The target is a trypsin inhibitor from Rotaria, possibly one domain of a longer protein.

Target sequence: MCASPALCIAPRHVYAGIISNKTNKPVLCTIHYSSKANNNADESISVTLDSGGRAFIPEREYQPTPEATFTCRKIVSRIDVQADKQSFSLEQPFDGVTCPVTEWKFDIHDERIASINPNMQT

Starting nanobody, each chain numbered sequentially from its first residue: QVQLQESGGGLVQPGGSLRLSCAASGRTSNIYLASWFRQAPGKEREFVATASWNNDNAFYADSVQGRFTVSRDNAKNTVYLQMNSLKPEDTAVYYCAIKQYRRYGPSKDYWGQGTQVTVSS

The two are predicted to dock like this:
Amino acid sequence: MCASPALCIAPRHVYAGIISNKTNKPVLCTIHYSSKANNNADESISVTLDSGGRAFIPEREYQPTPEATFTCRKIVSRIDVQADKQSFSLEQPFDGVTCPVTEWKFDIHDERIASINPNMQT
Amino acid sequence: QVQLQESGGGLVQPGGSLRLSCAASGRTSNIYLASWFRQAPGKEREFVATASWNNDNAFYADSVQGRFTVSRDNAKNTVYLQMNSLKPEDTAVYYCAIKQYRRYGPSKDYWGQGTQVTVSS
């Protein structure tokens, strides 16, 4: 084989993205971030999304140690959704993520969360 | 472990108001949601409201939207449920529940013992 397709062997990390409520009811979303090098920097951010609403999943940084002169990026580890009668989650690794990304899409449906590569759908 | 103590229940007339409290103690790091559920006699426990532990976002069941408000006092590790315009159908035992994030595995759920709310003439 003279040429191989480039394969991403890096971690399947999502650092940032967009989450969209595709249902006809409001939901509460919670984005959980893992700070692998610093357990004390794990973070959870909640946002309410009306029907059809969207929110940015922001990139978050942390220092791996108090002495570090640099920052690391937090990893989106799980998304939780609370609806009126139901709750559900999606945990990493997320479908379609084959390398570290900063522009991922998550669509909330009635009973699940879809993981969407924005470069293959639009 | 997290321990939860509800308080503030009681008897009230229709149209009245009550404020419930839920105080969390113990290992309270990584709590991210505090929720209120209620269970009337002979019925399934049902969702009432959720407050984010870390910001001002909240979410309400349709049946209480506009009448109930959740709030928090982070200094006291306490979440409140303000119940206004109470109706007889709001009569139930109200439970506080807390979700605690765990890096590996599902979140840990903790429940209080409940506080009775009775709305009656």
């Amino acid at each position: 084989m003279c040429a191989s397709p480039a394969l991403c062997i890096a971690p399947r990390h999502v650092y940032a993205g967009i989450i969209s409520n595709k249902t006809n009811k409001p939901v509460l979303c919670t984005i959980h971030y893992s700070s692998k090098a610093n357990n004390n920097a794990d973070e959870s951010i909640s946002v309410t999304l009306d029907s059809g609403g969207r929110a940015f999943i922001p990139e978050r940084e942390y220092q791996p140690t108090p002495e570090a002169t640099f920052t690391c990026r937090k990893i989106v580890s799980r998304i939780d959704v609370q609806a009126d009668k139901q709750s559900f989650s999606l945990e990493q690794p997320f479908d379609g993520v084959t390398c570290p990304v900063t522009e991922w899409k998550f669509d909330i449906h009635d009973e699940r969360i879809a993981s969407i590569n924005p470069n293959m759908q639009t | 472990q997290v321990q939860l103590q509800e308080s503030g229940g009681g008897l009230v007339q229709p149209g009245g108001s009550l404020r419930l409290s839920c105080a969390a103690s113990g290992r309270t790091s990584n709590i991210y949601l505090a929720s209120w559920f209620r269970q009337a006699p002979g019925k399934e426990r049902e969702f009432v409201a959720t407050a984010s532990w870390n910001n001002d976002n909240a979410f309400y069941a349709d049946s209480v939207q506009g009448r109930f408000t959740v709030s928090r006092d982070n200094a006291k590790n306490t979440v409140y449920l303000q119940m206004n315009s109470l109706k007889p159908e709001d009569t139930a035992v109200y439970y506080c529940a807390i979700k605690q994030y765990r890096r590996y595995g599902p979140s840990k759920d903790y429940w209080g013992q409940g506080t009775q709310v009775t709305v009656s003439s």

Everything that follows is computed, not measured: a model predicts each structure, and a score of the predicted interface, rather than a laboratory assay, decides whether a variant counts as better or worse.

## Variant 1: positions 101 and 103

Two changes are made to the binder, both in CDR3: tyrosine 101 to glycine and arginine 103 to histidine. The predicted outcome for binding is a decline, so the working design stays as it was.

In the starting design, the binder's Tyr101 lies against target His32 and Arg78 and hydrogen-bonds to Ser77. Its Arg103 forms a salt bridge with target Asp42 and hydrogen-bonds to Ser34, Asn39 and the backbone of Ser35. In the variant, His103 still reaches Asn39 and Asp42, but Gly101 holds nothing steadily. Glycine has no side chain to replace the lost ring, which may be part of the reason, though the two substitutions are not separated here.

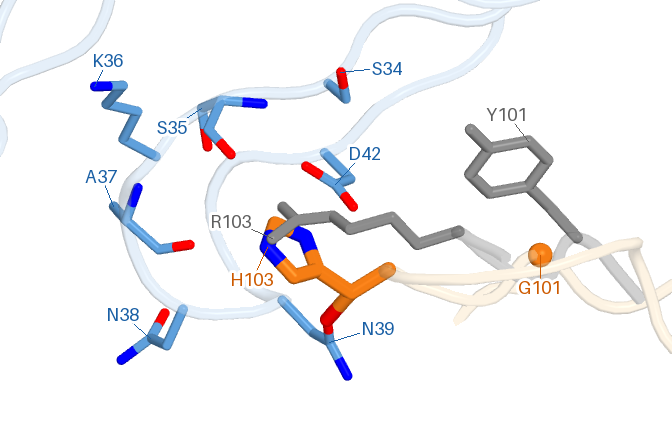
Close-up of arginine 103 to histidine and tyrosine 101 to glycine, with the old side chains gray, the new ones orange, and target residues including Asn39 and Asp42 blue. In every panel, a dashed line is a polar contact in that particular model; the text counts only contacts that most of the models share.

## Variant 2: positions 52, 103 and 106

For the variant with serine 52 to lysine in CDR2, and arginine 103 to serine and proline 106 to valine in CDR3, the predicted strength of binding shrinks by a large margin. None of the three is kept.

Before the change, Ser52 only grazes target Ser46 and Pro106 only grazes Arg78, while Arg103 is the well-connected one, with its salt bridge to Asp42. Afterwards the model finds no placement of the binder it can trust, so there are no new contacts to read. Serine is short and uncharged and cannot rebuild that salt bridge, a plausible contribution, but the three substitutions share the result.

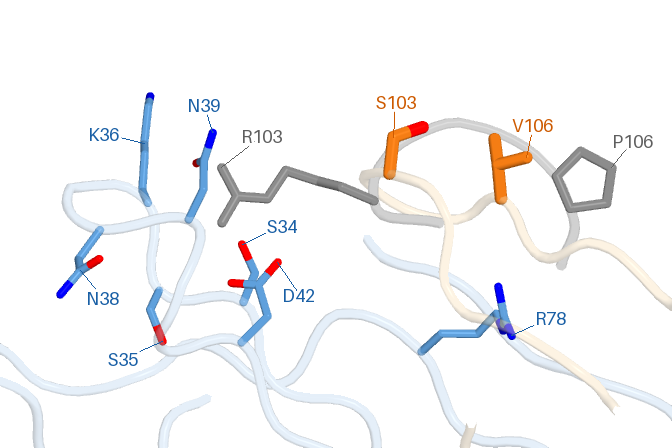
Close-up of arginine 103 to serine and proline 106 to valine, the variant laid onto the earlier design's pose, with target Asn39, Asp42 and Arg78 among the residues drawn.

## Variant 3: position 103

Once arginine 103 to aspartate is in the sequence, affinity is predicted to be higher. This single substitution is carried forward, and the working design now has Asp103.

The contacts alone would not suggest it. Arg103 gives up its salt bridge and hydrogen bonds, and Asp103 makes no steady contact with the target. Changes appear elsewhere: the binder's Glu46 forms a salt bridge with target Lys85, Asp62 settles against Asp84, and Tyr101 hydrogen-bonds to His32. Against that, Tyr32 loses its contact with Ser44 and its hydrogen bond to Asp80, and Asn54 loses its bond to the Ser44 backbone. The new contacts may compensate, but this mix of gains and losses does not settle why.

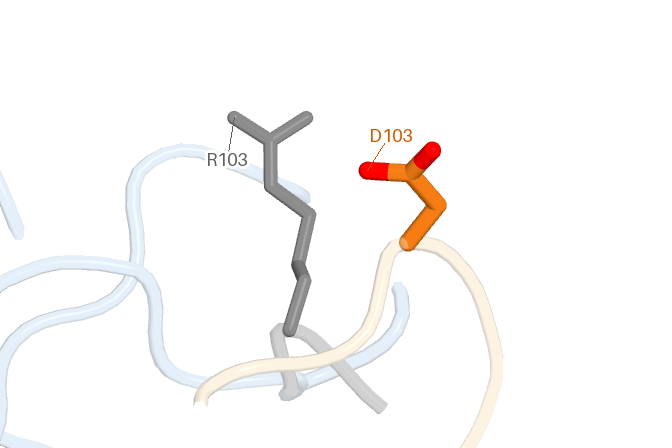
Close-up of arginine 103 to aspartate, the old binder laid onto the new pose, with no target residue close enough to be drawn.

## Variant 4: position 59

Variant phenylalanine 59 to tryptophan, in CDR2; predicted target affinity versus the working design: much lower. Phe59 stays.

Phe59 rests among target Pro26, Val27, Leu28, Gln82 and Ala83, a largely greasy patch. With tryptophan there, the model no longer commits to a binding arrangement. Tryptophan is also aromatic and mostly nonpolar, so the likelier problem is size: the larger ring system may not fit where phenylalanine does. Since nothing else changes, the predicted loss belongs to this substitution.

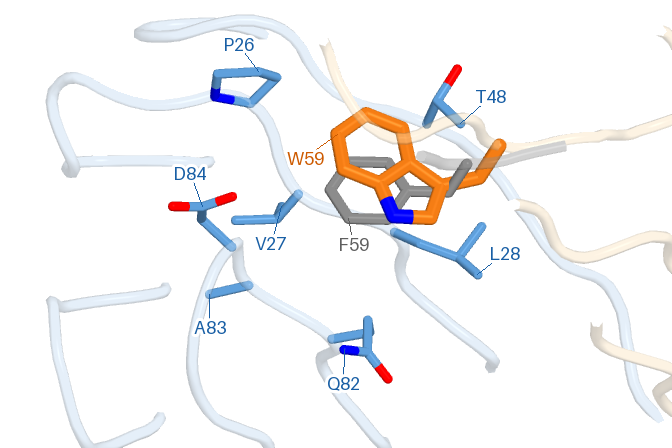
Close-up of phenylalanine 59 to tryptophan, with target Pro26, Val27, Leu28, Gln82 and Ala83 among the residues drawn.

## Variant 5: positions 59, 101 and 105

Binding of this binder to the target, given phenylalanine 59 to isoleucine in CDR2 with tyrosine 101 to leucine and glycine 105 to serine in CDR3, is predicted to drop sharply. The working design is unchanged.

Phe59 has the same greasy surroundings as before. Tyr101 now does a great deal: it lies against His32, Ala41, Asp42 and Glu43 of the target and hydrogen-bonds to His32 and Ser44, as well as to the backbone of Glu43 and Ser44. Gly105 merely comes near Asn40. The variant yields no dependable pose. Leucine's side chain cannot hydrogen-bond, so it could not take over Tyr101's polar role, but the share owed to each substitution is unknown.

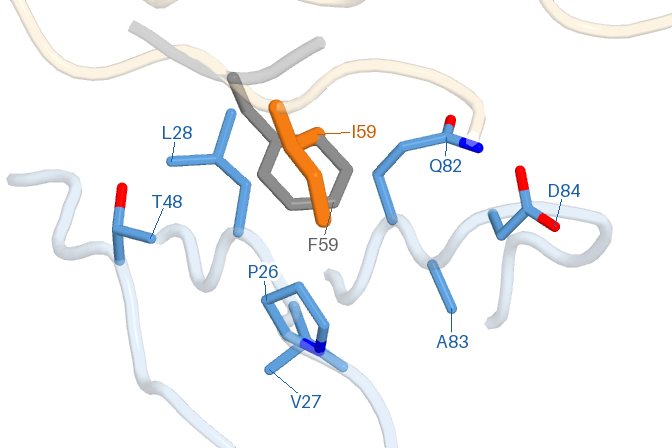
Close-up of phenylalanine 59 to isoleucine, with target Val27, Leu28, Gln82 and Ala83 among the residues drawn.

## Variant 6: positions 50, 55 and 59

Three changes are made to the binder, all in CDR2: threonine 50 to arginine, asparagine 55 to tyrosine and phenylalanine 59 to tyrosine. The predicted outcome for binding is a large decline, and none is adopted.

Thr50 sits against target Leu28, Asn55 lightly touches Ser46, and Phe59 fills its usual place by Val27 and Leu28. In the variant the model cannot place the binder with confidence. A long, charged arginine looks a poor match for Leu28, which may contribute, yet the three substitutions cannot be told apart.

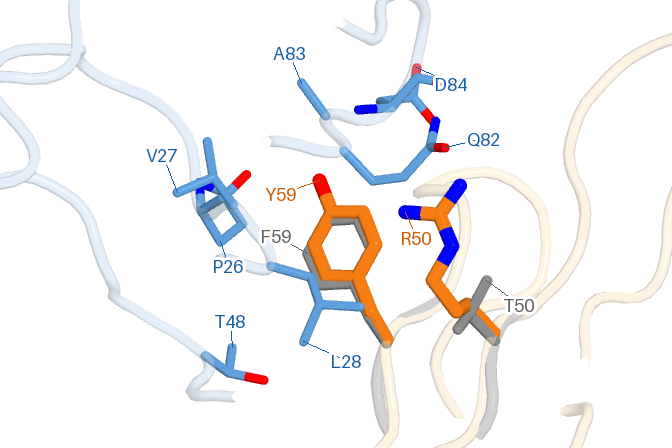
Close-up of phenylalanine 59 to tyrosine and threonine 50 to arginine, the variant laid onto the earlier design's pose, with target Val27, Leu28 and Gln82 among the residues drawn.

## Variant 7: positions 32 and 33

For the variant with tyrosine 32 to glutamate and leucine 33 to isoleucine, both in CDR1, the predicted strength of binding shrinks greatly. The working design keeps Tyr32 and Leu33.

Tyr32 lies against target Thr30 and His32 and hydrogen-bonds to Arg78; Leu33 has only passing contact with Thr30 and Ser46. No reliable pose comes back for the variant. Glutamate could in principle pair with Arg78, but it has no aromatic ring to lay against Thr30 and His32, and that may matter more. The milder leucine-to-isoleucine change is not tested separately.

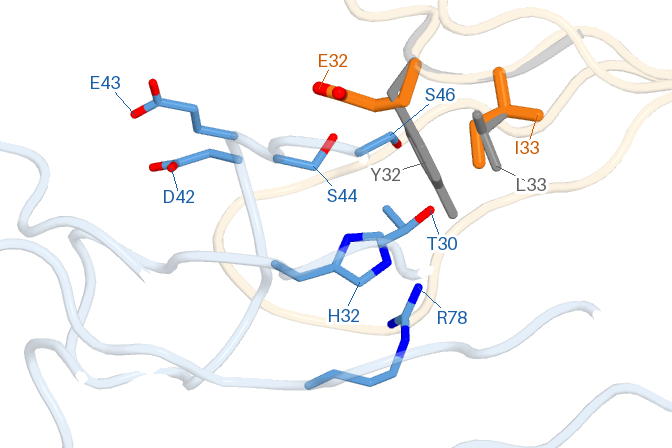
Close-up of tyrosine 32 to glutamate and leucine 33 to isoleucine, the variant laid onto the earlier design's pose, with target Thr30, His32 and Arg78 among the residues drawn.

## Variant 8: positions 33, 101 and 103

Once leucine 33 to alanine, tyrosine 101 to phenylalanine and aspartate 103 to arginine are in the sequence, affinity is predicted to be much lower. The working design stands.

Leu33 and Asp103 contribute little direct contact beforehand, whereas Tyr101 is bonded to His32 and Ser44 and lies along Ala41, Asp42 and Glu43. The variant's interface is not resolved with any confidence. Phenylalanine keeps the ring but loses the side chain's hydrogen bonding, one likely cost among three simultaneous substitutions.

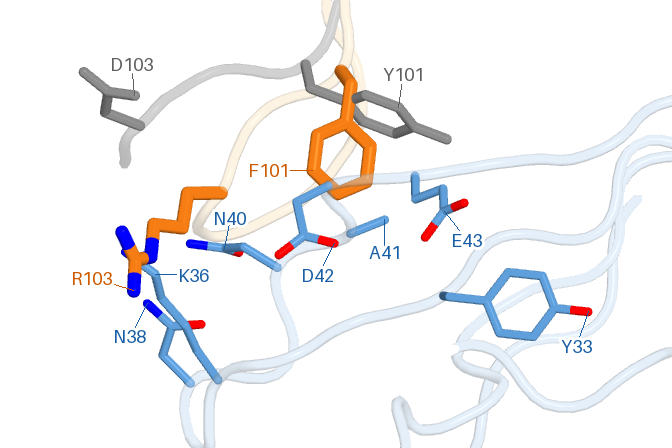
Close-up of tyrosine 101 to phenylalanine and aspartate 103 to arginine, the variant laid onto the earlier design's pose, with target Ala41, Asp42 and Glu43 among the residues drawn.

## Variant 9: positions 101 and 104

Variant tyrosine 101 to histidine with tyrosine 104 to arginine, both in CDR3; predicted target affinity versus the working design: higher. Both substitutions are carried forward.

His101 keeps much of tyrosine's territory. It lies against target Ala41, Asp42 and Glu43, and hydrogen-bonds to Ser44 and the Ala41 backbone. Position 104 has no steady target contact before or after. Nearby, Tyr32 gains contact with Ser44 but loses its bond to Arg78, and Asn55 now bonds to the Ser46 backbone. Histidine is aromatic, polar and able to carry positive charge, which may suit the acidic Asp42 and Glu43. Arg104 arrives with it, however, so the credit stays shared.

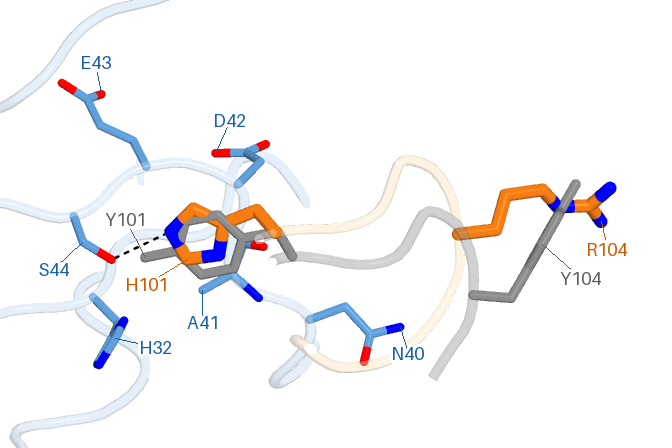
Close-up of tyrosine 101 to histidine and tyrosine 104 to arginine, with target Ala41, Asp42, Glu43 and Ser44 among the residues drawn.

## Variant 10: positions 32 and 57

Binding of this binder to the target, given tyrosine 32 to phenylalanine in CDR1 and asparagine 57 to alanine in CDR2, is predicted to stay about level. The pair is not adopted.

Phe32 lies against target Thr30, His32 and Ser44, just as Tyr32 does. Asn57 had hydrogen-bonded to the Ser46 backbone and rested on Thr48; Ala57 simply sits against Ser46. The predictions suggest that the ring at 32 matters more than its hydroxyl, and that asparagine's polar group is dispensable, unless two opposite effects happen to cancel.

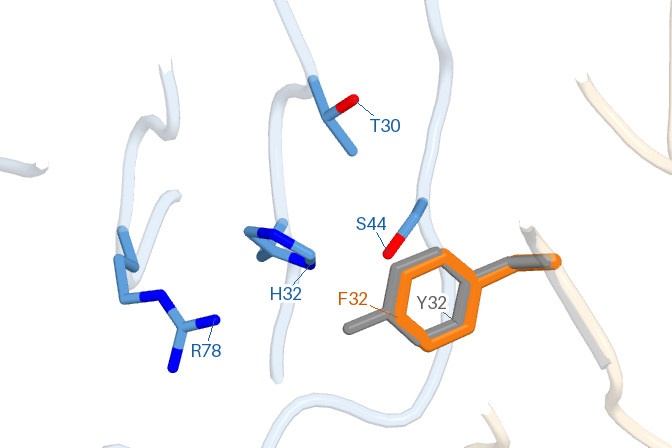
Close-up of tyrosine 32 to phenylalanine, with target Thr30, His32, Ser44 and Arg78 drawn.

## Variant 11: position 103

One change is made to the binder: aspartate 103 to arginine. The predicted outcome for binding is a decline, and Asp103 remains.

Arg103 now does no more than skim target Asn38, Asn39 and Asn40; the salt bridge that arginine made in the starting design does not return. Tyr32 and Ser107 each gain a hydrogen bond to Arg78, but His101 loses both its bond to the Ala41 backbone and its contact with that residue. That disturbance of His101 may explain the decline. Here the substitution stands alone, so the effect is its own, at least with Arg104 beside it.

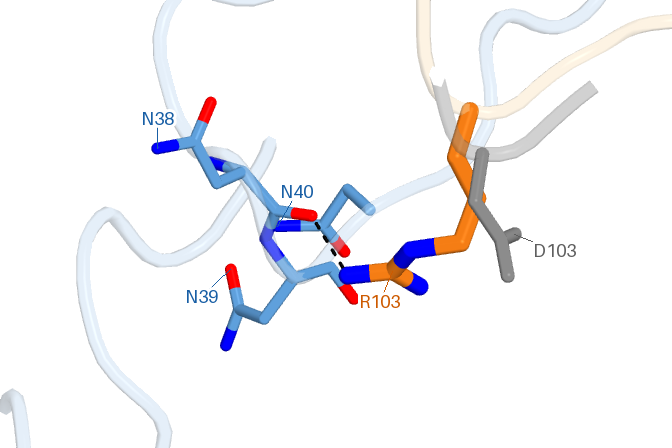
Close-up of aspartate 103 to arginine, with target Asn38, Asn39 and Asn40 drawn.

## Variant 12: positions 52, 55 and 101

For the variant with serine 52 to valine and asparagine 55 to phenylalanine in CDR2, and histidine 101 to proline in CDR3, the predicted strength of binding shrinks by a wide margin. The working design is kept.

Ser52 barely meets Ser46, Asn55 hydrogen-bonds to the Ser46 backbone, and His101 holds Ala41, Asp42, Glu43 and Ser44. The model offers no trustworthy arrangement for the variant. Phenylalanine and proline side chains cannot make the hydrogen bonds they displace, a reasonable suspicion, though the blame cannot be divided.

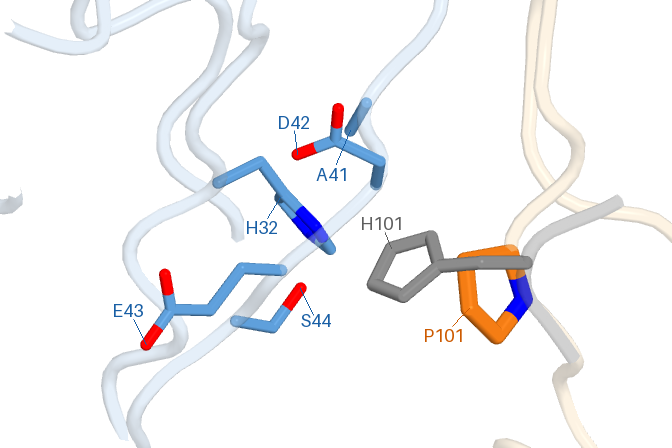
Close-up of histidine 101 to proline, the variant laid onto the earlier design's pose, with target Ala41, Asp42, Glu43 and Ser44 among the residues drawn.

## Variant 13: positions 57, 103 and 104

Once asparagine 57 to valine, aspartate 103 to arginine and arginine 104 to tyrosine are in the sequence, affinity is predicted to be higher. All three are carried forward, which returns 103 and 104 to their starting residues.

Val57 gives up asparagine's hydrogen bond and rests against target Ser46. Arg103 only brushes Lys36, and Tyr104 has no steady contact. Tyr32 also loses Ser44, and Asn55 loses the Ser46 backbone, so contacts do not account for the gain. One possibility is that Arg103 is better tolerated without a second positive charge at 104, but Val57 changes at the same time.

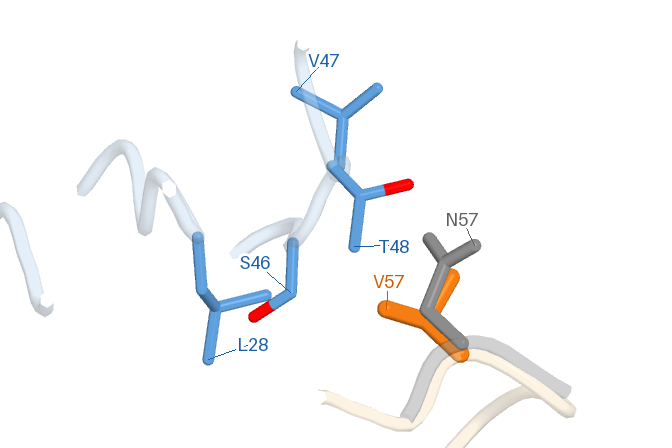
Close-up of asparagine 57 to valine, with target Leu28, Ser46, Val47 and Thr48 drawn.

## Variant 14: positions 52 and 59

Variant serine 52 to tyrosine with phenylalanine 59 to tyrosine, both in CDR2; predicted target affinity versus the working design: much lower. Neither is kept.

Ser52 makes slight contact with Ser46, and Phe59 sits among Pro26, Val27, Leu28, Thr48, Gln82 and Ala83. The variant gives no pose to rely on. Tyrosine 59 would bring a polar hydroxyl toward a mostly greasy patch, and tyrosine 52 adds bulk; either could be at fault.

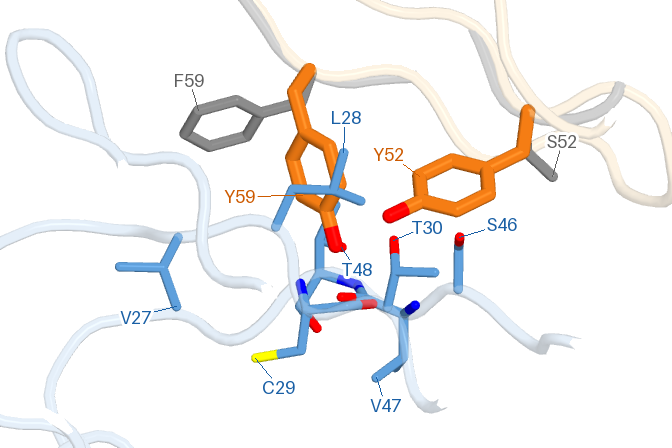
Close-up of phenylalanine 59 to tyrosine and serine 52 to tyrosine, the variant laid onto the earlier design's pose, with target Val27, Leu28, Ser46 and Thr48 among the residues drawn.

## Variant 15: positions 32, 52 and 107

Binding of this binder to the target, given tyrosine 32 to tryptophan in CDR1, serine 52 to threonine in CDR2 and serine 107 to threonine in CDR3, is predicted to drop steeply. The working design does not change.

Tyr32 lies against Thr30 and His32, while Ser52 and Ser107 have only faint contact with Ser46 and Arg78. Again the model reaches no confident arrangement. All three new side chains are larger than the old, so crowding is a fair guess, but which one matters is not shown.

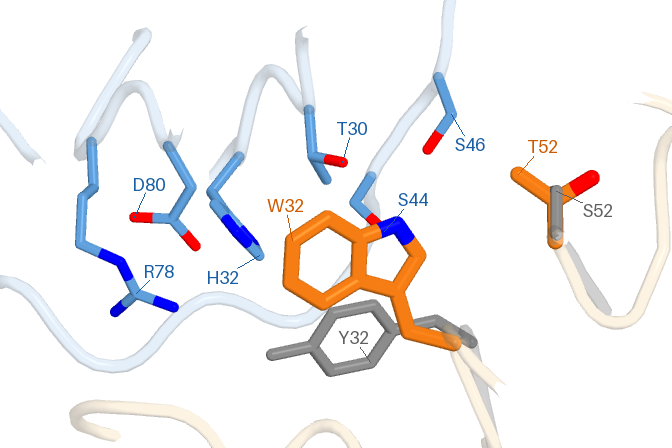
Close-up of tyrosine 32 to tryptophan and serine 52 to threonine, the variant laid onto the earlier design's pose, with target Thr30, His32, Ser46 and Arg78 among the residues drawn.

## Variant 16: position 101

One change is made to the binder: histidine 101 to phenylalanine. The predicted outcome for binding is a large decline, and His101 stays.

Phe101 leaves Ala41, Asp42, Glu43 and Ser44 and lies against target His32 and Arg78 instead. Tyr32 picks up Ser44, Arg78 and Asp80, yet this does not rescue the prediction. Phenylalanine keeps an aromatic ring but cannot hydrogen-bond through its side chain or carry charge, which probably explains the loss. No other substitution is involved.

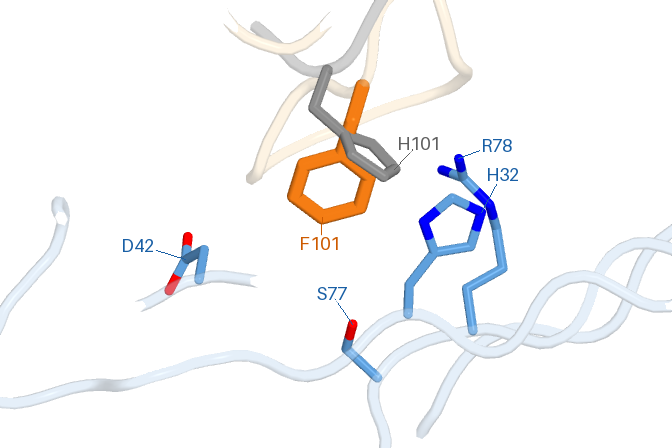
Close-up of histidine 101 to phenylalanine, the old binder laid onto the new pose, with target His32, Asp42, Ser77 and Arg78 drawn.

## The final design

The best design is the thirteenth variant, predicted to bind far better than the start. It differs from the starting nanobody at only two positions, with valine at 57 and histidine at 101.

Final sequence: QVQLQESGGGLVQPGGSLRLSCAASGRTSNIYLASWFRQAPGKEREFVATASWNNDVAFYADSVQGRFTVSRDNAKNTVYLQMNSLKPEDTAVYYCAIKQHRRYGPSKDYWGQGTQVTVSS

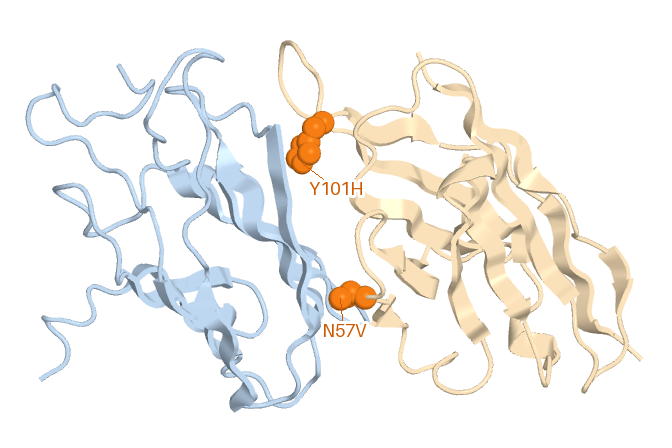
The whole final complex, target pale blue and binder pale orange, with the side chains that differ from the start shown as orange spheres.

## What this target wants from a binder

The predictions favor a phenylalanine at binder position 59, set among target Pro26, Val27, Leu28, Thr48, Gln82 and Ala83. Tryptophan alone is predicted to be very costly there, and isoleucine and tyrosine appear only in variants that fare just as badly.

At position 101 they favor a side chain that is both aromatic and polar, facing Ala41, Asp42, Glu43 and Ser44. Histidine is the best found, although it arrives together with another substitution. Phenylalanine in its place is clearly disfavored, while glycine, leucine and proline all appear in losing combinations.

At position 32, a ring the size of tyrosine or phenylalanine seems to suit Thr30 and His32; glutamate and tryptophan occur only in poor variants, never alone. At 57, a small or nonpolar side chain against Ser46 appears acceptable, and valine is part of the best design.

Position 103 depends on its surroundings. Aspartate beats arginine in two single-substitution comparisons, yet arginine returns in the best design alongside other changes, so no fixed rule follows.

Finally, the predictions advise caution around Ser52, which lightly touches Ser46: lysine, valine, tyrosine and threonine all accompany large declines, though always with partners. Thr50 against Leu28 and Phe47 against Gln82 also belong to the final interface. Arginine at 50 appears only in a failed combination, and position 47 is never varied, so its importance remains an inference from contact alone.